The target was the crossover junction endodeoxyribonuclease RuvC from Elizabethkingia.

Target sequence: MKILALDIATTTGYSSSSGESGTFNCSFKKGESGSIRLLRFRNKVTELLDLIKPDIVAYERSAGRNTHSIKTQSEMIGVLTLMLEDRNIHYASYSPSEVKKFFTGKGNASKEYMIKTAKKKYPEIEIIDDNHSDALAILELAQSDLL

Starting minibinder sequence: ESEVDRARRLLRRYVEGGGSEAEAAELVALLARRSGRSVEEVAAMSTARLQLLLHEVRREAERRARQ

In silico complex, binder last:
């Protein structure tokens, strides 16, 4: 069973049980519609789904602290789940605290501690940023919970 | 409100930590009945496994509605 984990944001982290991992960016230029971010997200997710062909997609639920961030993540999650329903792909979500607690033992771990933990656990992977480390953490939890 | 829609609402509350013991029991019983699984099996599931089970129940209901 193949799992794709996503840390959904303008810079989205991804990691799969088959070894694909990294980040992609959905930012848009000044003067472009905010909807261009959603189009770029859809296009990037399409590429990943076609490449990886996962049986399950796991992602982290939003815990954003400002209205703009929450709205942005909610829109992107909506695009993701619509695509997964269309493709008949199963999906599940985890809270940030669940992911942090499983990965580090601390439900309130800092992003720096998440990165440090990811580097320790995956010395062969060059960790790009916190989005990348969070995607690895989501994958590890999903593999433990669902496999 | 359909049973599937009620299960979705109850699961959301359960996942967010706002649901009562009675609501959790209703969710478990509803999913167990709709999926043909025992209450004990469903009650032991993680929140992510419950989300997957709800998707299965919803898809089955949709398939039957098209027949």
């Amino acid at each position: 069973m193949k799992i794709l984990a996503l840390d959904i944001a303008t810079t989205t982290g991804y990691s799969s049980s088959s070894g694909e991992s990294g980040t992609f960016n959905c930012s848009f230029k000044k003067g472009e519609s905010g909807s261009i971010r959603l189009l770029r997200f859809r296009n990037k997710v399409t590429e990943l789904l076609d490449l990886i062909k996962p049986d399950i997609v796991a992602y982290e639920r939003s815990a954003g602290r400002n209205t703009h961030s929450i709205k942005t993540q909610s829109e992107m999650i909506g695009v993701l789940t619509l695509m997964l329903e269309d493709r008949n792909i199963h999906y599940a979500s985890y809270s940030p605290s669940e992911v942090k607690k499983f990965f580090t033992g601390k439900g309130n771990a800092s992003k720096e501690y998440m990165i440090k933990t990811a580097k320790k656990k995956y010395p062969e992977i060059e960790i790009i940023d916190d989005n990348h480390s969070d995607a690895l953490a989501i994958l590890e939890l999903a593999q433990s919970d669902l496999l | 409100e359909s049973e599937v829609d009620r299960a979705r609402r109850l699961l959301r509350r359960y996942v967010e930590g706002g649901g009562s013991e009675a609501e959790a029991a209703e969710l478990v019983a509803l999913l167990a009945r709709r999926s043909g699984r025992s209450v004990e099996e469903v009650a032991a599931m993680s929140t992510a496994r419950l989300q997957l089970l709800l998707h299965e129940v919803r898809r089955e209901a949709e398939r039957r509605a098209r027949q």

All structures and binding effects described here were predicted by computation, and none was measured.

The first variant, R49K, exchanged one positive side chain for another in binder helix 4. The starting design, the initial running best, had no reliable placement on the target, so the contacts of R49 were unknown. After R49K, the binder was predicted to bind about as before, and the substitution was not kept. K49 only grazed target D145 and L146, perhaps too lightly to matter.

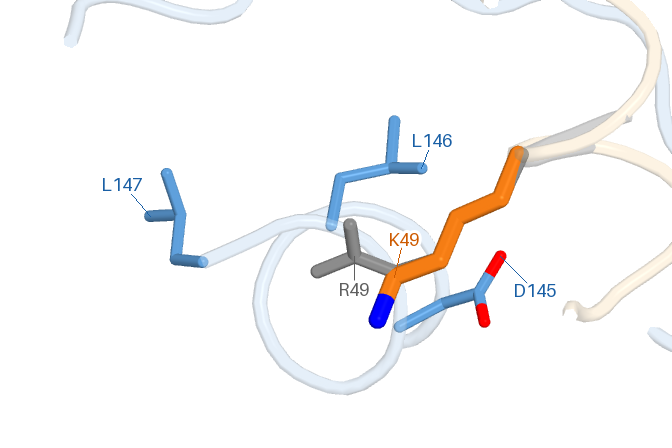
Binder R49K near target D145, L146 and L147, with the old side chain gray, the new one orange and target residues blue. These views use one predicted model apiece and draw its polar contacts as dashes; the description keeps to bonds found in a majority of the models.

Consider L52F+R59M, at two helix 4 positions with no established partners. Relative to the running best, predicted affinity was lowered. The binder still found no dependable placement, and either the bulkier ring at 52 or the lost charge at 59 could have been responsible.

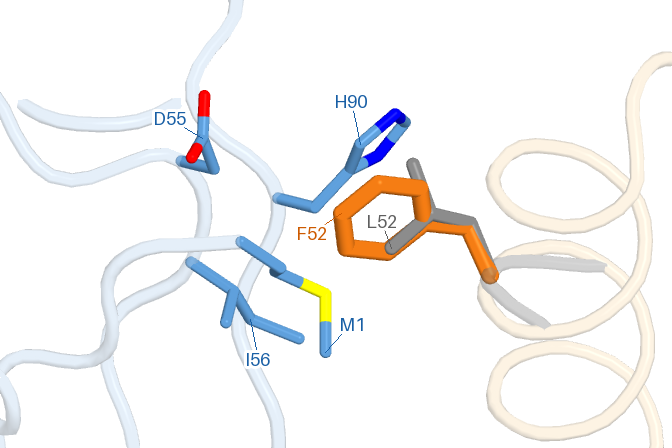
L52F with target M1, D55, I56 and H90, the old binder overlaid on the new pose.

L52S replaced the same leucine, its contacts unknown, with a small polar residue. Modelled in complex with the target, this variant was seemingly a weaker binder. Its position stayed uncertain, though the loss of hydrophobic surface was a plausible cost.

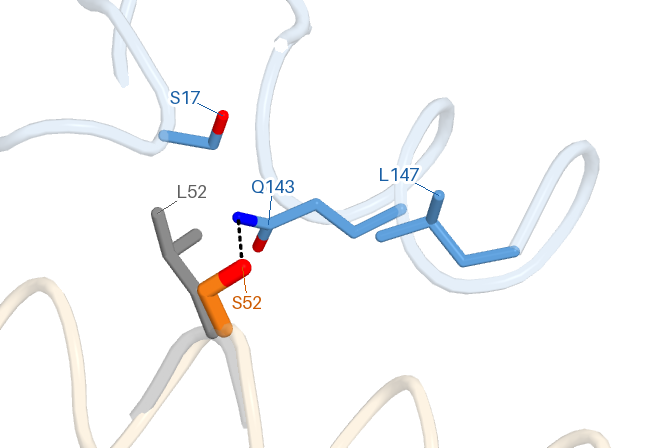
L52S with target S17, Q143 and L147, the old binder overlaid on the new pose.

L52Q put a longer polar side chain in place of that leucine. After L52Q, the binder was expected to bind more loosely. No trustworthy contacts emerged, but serine and glutamine together suggested that polarity suited position 52 poorly.

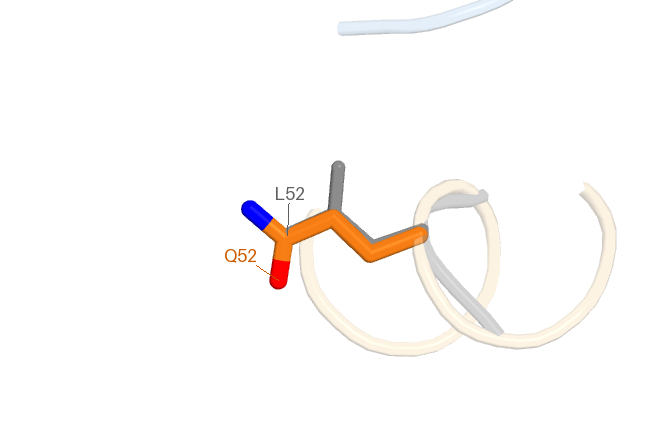
L52Q, the old binder overlaid on the new pose, with no target residue near enough to draw.

Consider Q51P, at the neighboring glutamine, which also lacked an assigned partner. Computed affinity fell below that of the running best. The binder remained unplaced. Proline lacks the backbone amide hydrogen that a helix uses for hydrogen bonding, so it may have distorted helix 4.

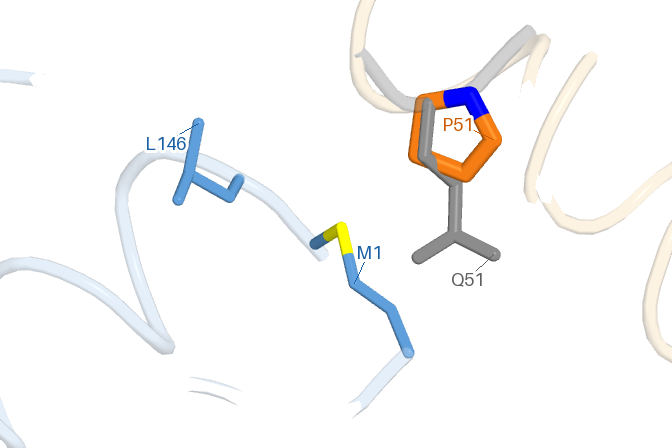
Q51P with target M1 and L146, the old binder overlaid on the new pose.

Q51W gave the same position a large aromatic ring. In the modelled complex, this variant appeared to be a weaker binder. No settled pose explained why, although tryptophan, like proline, removed a side-chain amide able to both donate and accept hydrogen bonds.

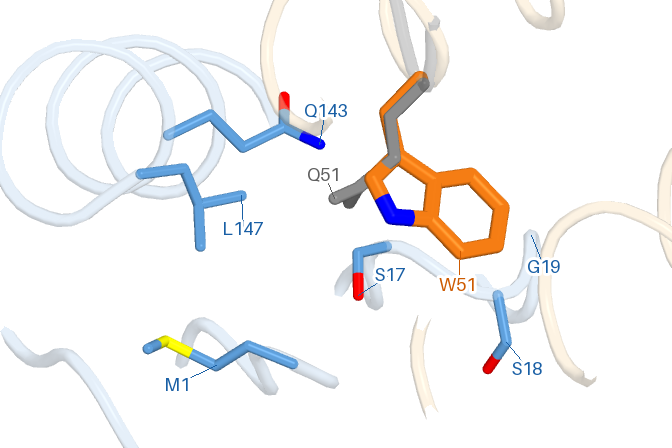
Q51W with target M1, S17, S18, G19, Q143 and L147, the old binder overlaid on the new pose.

A48S+R49M added a hydroxyl and removed a positive charge at adjacent helix 4 positions whose contacts were undefined. After these substitutions, the binder was predicted to hold the target more loosely. Its placement remained doubtful, and neither change could be singled out.

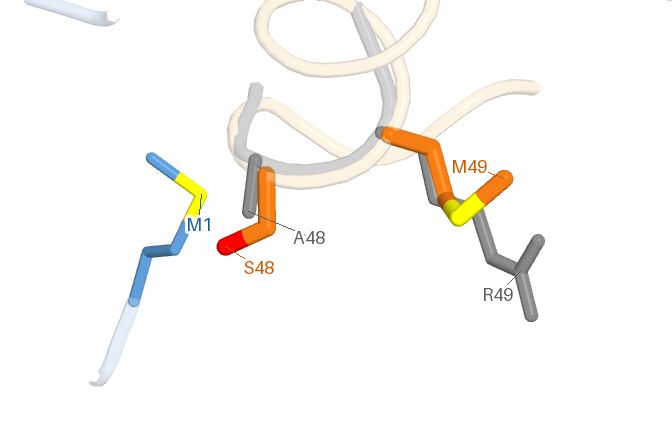
A48S+R49M with target M1, the old binder overlaid on the new pose.

Consider V15A+A48D, which trimmed a valine in helix 1 and added an acid to helix 4, where neither old residue had known partners. Relative to the running best, predicted affinity was neither raised nor lowered, and the starting design stayed. With both designs lacking a clear pose, there may have been little interface to lose.

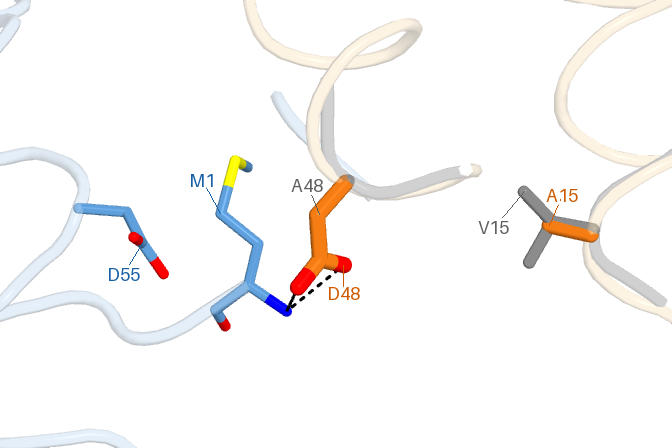
V15A+A48D with target M1 and D55, the old binder overlaid on the new pose.

E56Q+R59N turned two charged helix 4 residues, their contacts unresolved, into neutral amides. Modelled with the target, the variant seemed a weaker binder. It offered no reliable contacts to explain this, though opposite charges one turn apart can stabilize a helix, and that pairing was removed.

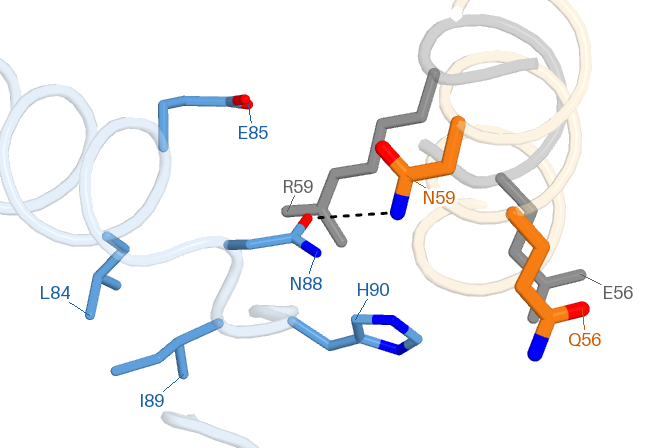
E56Q+R59N with target L84, E85, N88, I89 and H90.

R49L+Q51W made two polar positions without defined partners more hydrophobic. After this pair, the binder was expected to bind less tightly. It again had no convincing placement. Q51W had already been unfavorable alone, so the result said little about leucine at 49.

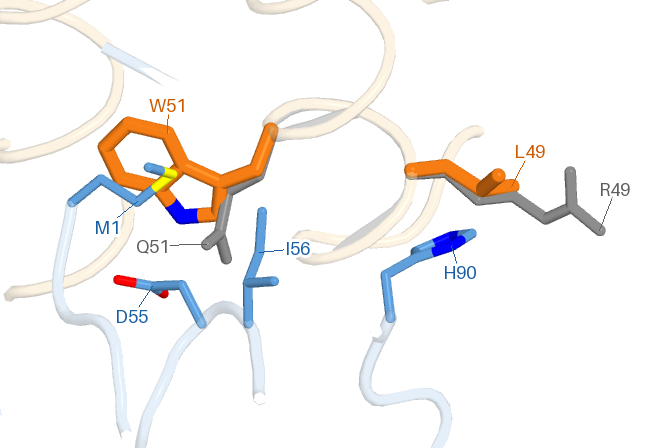
R49L+Q51W with target M1, D55, I56 and H90, the old binder overlaid on the new pose.

Consider L52I, which swapped the leucine, still without known contacts, for its isomer. Relative to the running best, predicted affinity was raised, and this variant took its place. The binder now had a well-defined pose, with I52 nestled against target I56, H90, A92 and L146. Isoleucine is about as hydrophobic as leucine but branches closer to the backbone, so the gain probably reflected a better fit to this largely nonpolar patch.

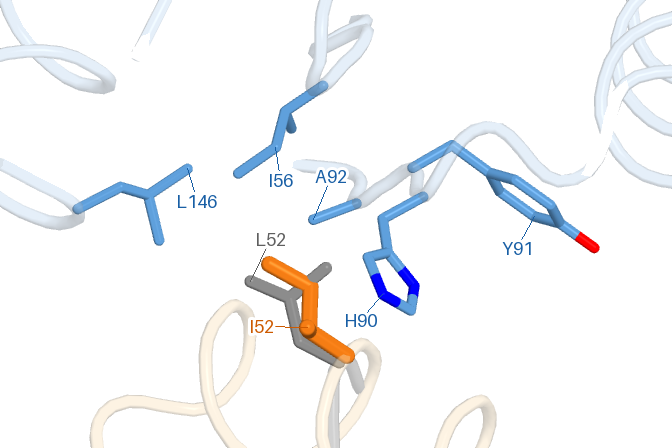
L52I with target I56, H90, Y91, A92 and L146.

A48N, made with I52 in place, enlarged an alanine that rested against target Y94. The modelled variant was seemingly a much weaker binder. The defined pose vanished, suggesting that once the helix was seated, a larger polar group fitted poorly beside the tyrosine. The earlier variant containing A48D had no such seating to disturb.

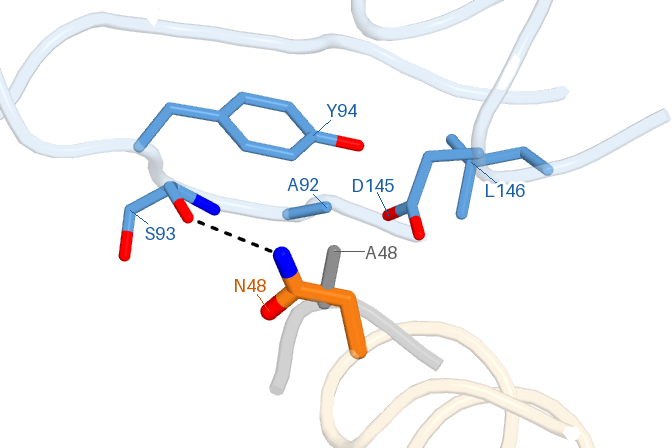
A48N with target A92, S93, Y94, D145 and L146.

S46T+R58P altered a loop serine that hydrogen-bonded to target D145 and a helix 4 arginine that formed a salt bridge with target E85. After these substitutions, the binder was predicted to bind far more loosely. It could no longer be placed reliably. Proline removed the charge and may have bent the helix, while threonine's extra methyl could have crowded the loop.

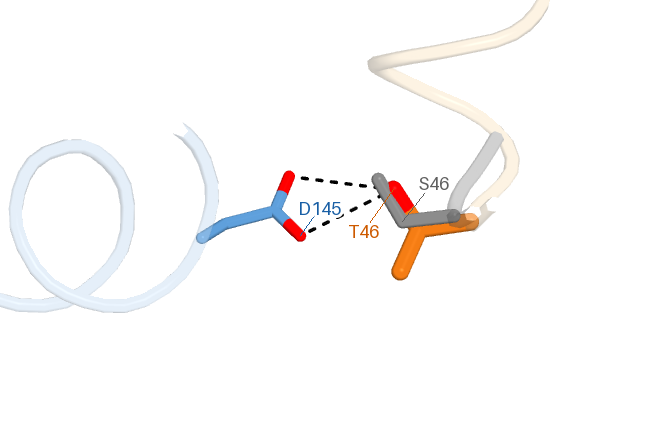
S46T with target D145.

Consider V15I+R49D. Binder V15 lay against target R61, while binder R49 hydrogen-bonded to the backbone of target D145 and leaned on L146. Relative to the running best, computed affinity was sharply lowered. No clear pose survived. Aspartate could not donate arginine's hydrogen bond and may have been repelled by target D145, though a cost from V15I could not be excluded.

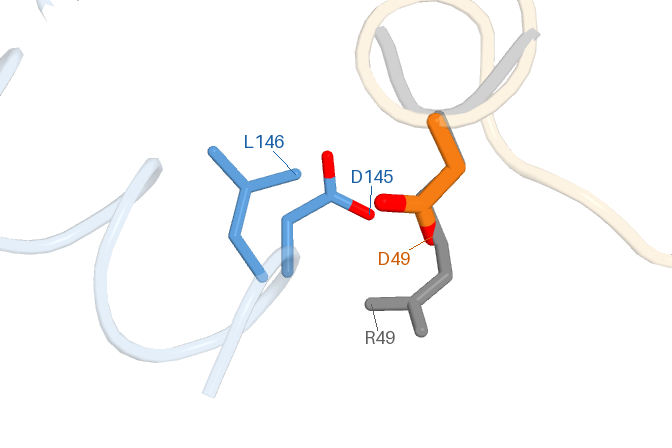
R49D with target D145 and L146, the variant overlaid on the earlier design's pose.

A29E+R59W changed a helix 2 alanine with no lasting target contact and an arginine that formed a salt bridge with target E85, touched N88 and hydrogen-bonded to H90. Modelled in complex, the variant was seemingly a stronger binder and became the running best. W59 hydrogen-bonded to target E85 and lay across N88, I89 and H90, while binder E29 found no steady partner. The indole ring may have added packing surface while preserving a polar link, but neither substitution was tested alone.

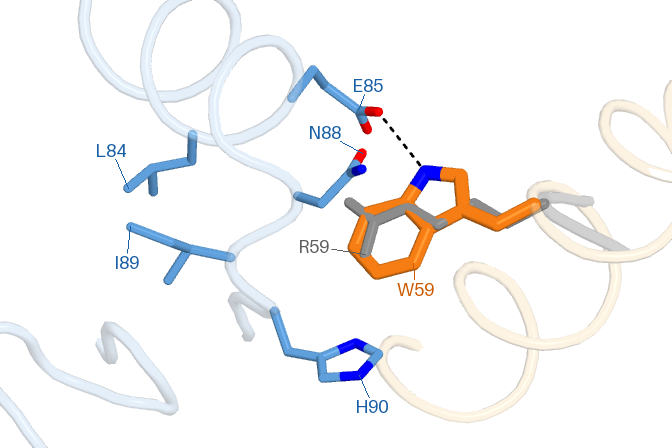
R59W with target L84, E85, N88, I89 and H90.

E56G+R58Y replaced a glutamate that touched target H90 and the arginine paired with target E85. After this change, the binder was expected to bind much more loosely. Its placement became uncertain. Glycine tends to loosen helices, and tyrosine could not supply the salt bridge, so either might have contributed.

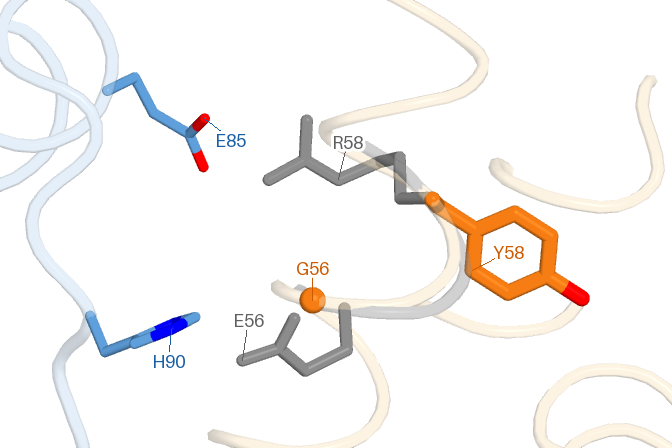
E56G+R58Y with target E85 and H90.

Consider S46N+A48K, at the serine bonded to target D145 and the alanine against target Y94. Predicted affinity dropped far below that of the running best. The binder adopted a different pose, in which N46 had no steady partner and K48 touched target M1 and formed a salt bridge with target D55. Lysine may have been too long for the original site, and its new ion pair apparently did not offset the losses.

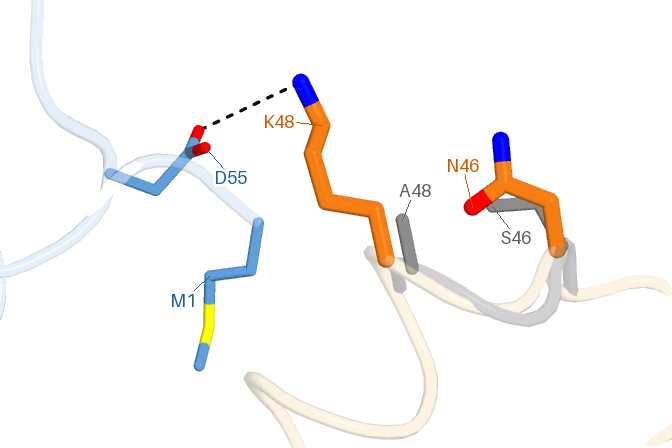
S46N+A48K with target M1 and D55, the old binder overlaid on the new pose.

S46N+H55Y changed that serine again, along with a helix 4 histidine that sat against target H90 and Y91. In the model, this variant looked like a far weaker binder. No dependable pose remained. Asparagine may have spoiled the hydrogen bond to target D145, or tyrosine may have crowded the target strand.

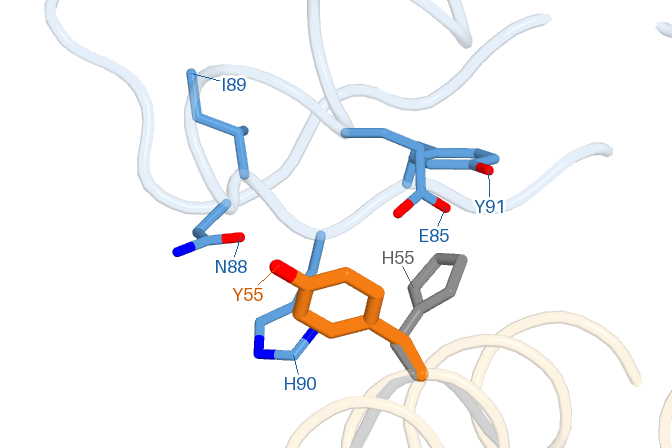
H55Y with target E85, N88, I89, H90 and Y91, the variant overlaid on the earlier design's pose.

R34L+L54E changed residues in helices 2 and 4, neither in sustained contact with the target. After R34L+L54E, the binder was predicted to bind far more tightly, and both were kept. The new residues also made no steady target contact, but binder H55 gained a hydrogen bond to target H90, and binder W59 gained packing against target E85. Direct contacts did not explain the gain, which might have come from a shift in how the binder's helices sat together.

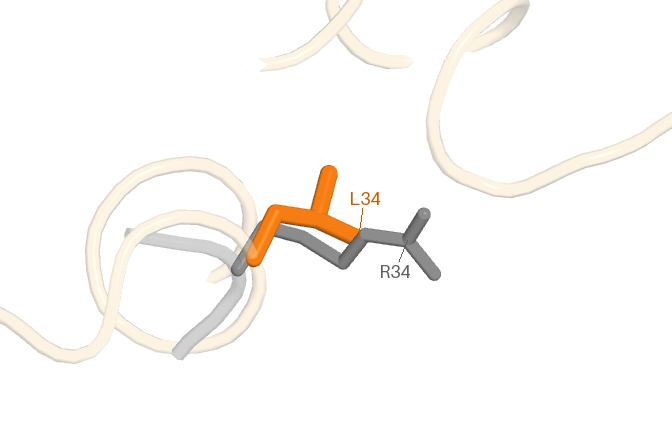
R34L, with no target residue near enough to draw.

This variant was the overall best. It carried A29E+R34L+L52I+L54E+R59W, had a confidently modelled interface and was predicted to bind far better than the start.

Final sequence: ESEVDRARRLLRRYVEGGGSEAEAAELVELLARLSGRSVEEVAAMSTARLQILEHEVRWEAERRARQ

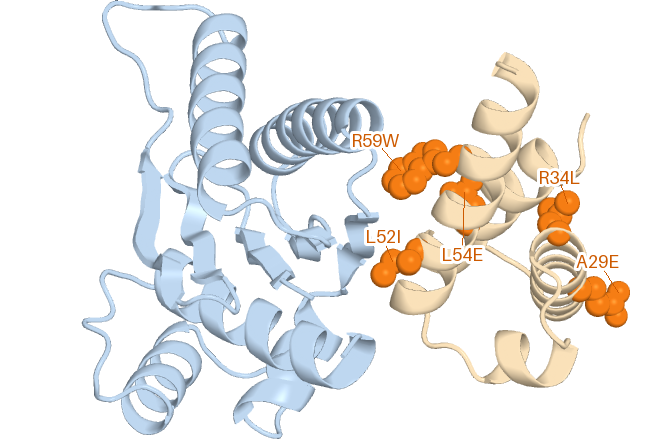
The final complex, with the target pale blue, the binder pale orange and side chains that differ from the start as orange spheres.

The predictions favored a binder that laid helix 4 along the target strand from H90 to Y94. The clearest preferences were isoleucine at binder position 52, against target I56, H90, A92 and L146, and a small alanine at 48, against target Y94. Between them, binder Q51 touched target A92 and hydrogen-bonded to the backbone and side chain of S93.

At one end, the hydrogen-bond donors S46 and R49 of the binder held target D145. At the other, binder H55 engaged target H90 and Y91, positive R58 paired with target E85, and aromatic W59 covered target E85 and N88 through H90. Binder V15 added nonpolar packing against target R61. Support for these positions came mostly from paired substitutions, as did the benefit of binder L34 and E54 outside the interface.

The predictions disfavored polar residues at binder position 52, proline or tryptophan at 51, and larger residues at 48 in the seated helix. Less certainly, they argued against replacing S46 or H55, removing the positive charge at 49 or 58, and putting glycine or proline in the later turns of helix 4.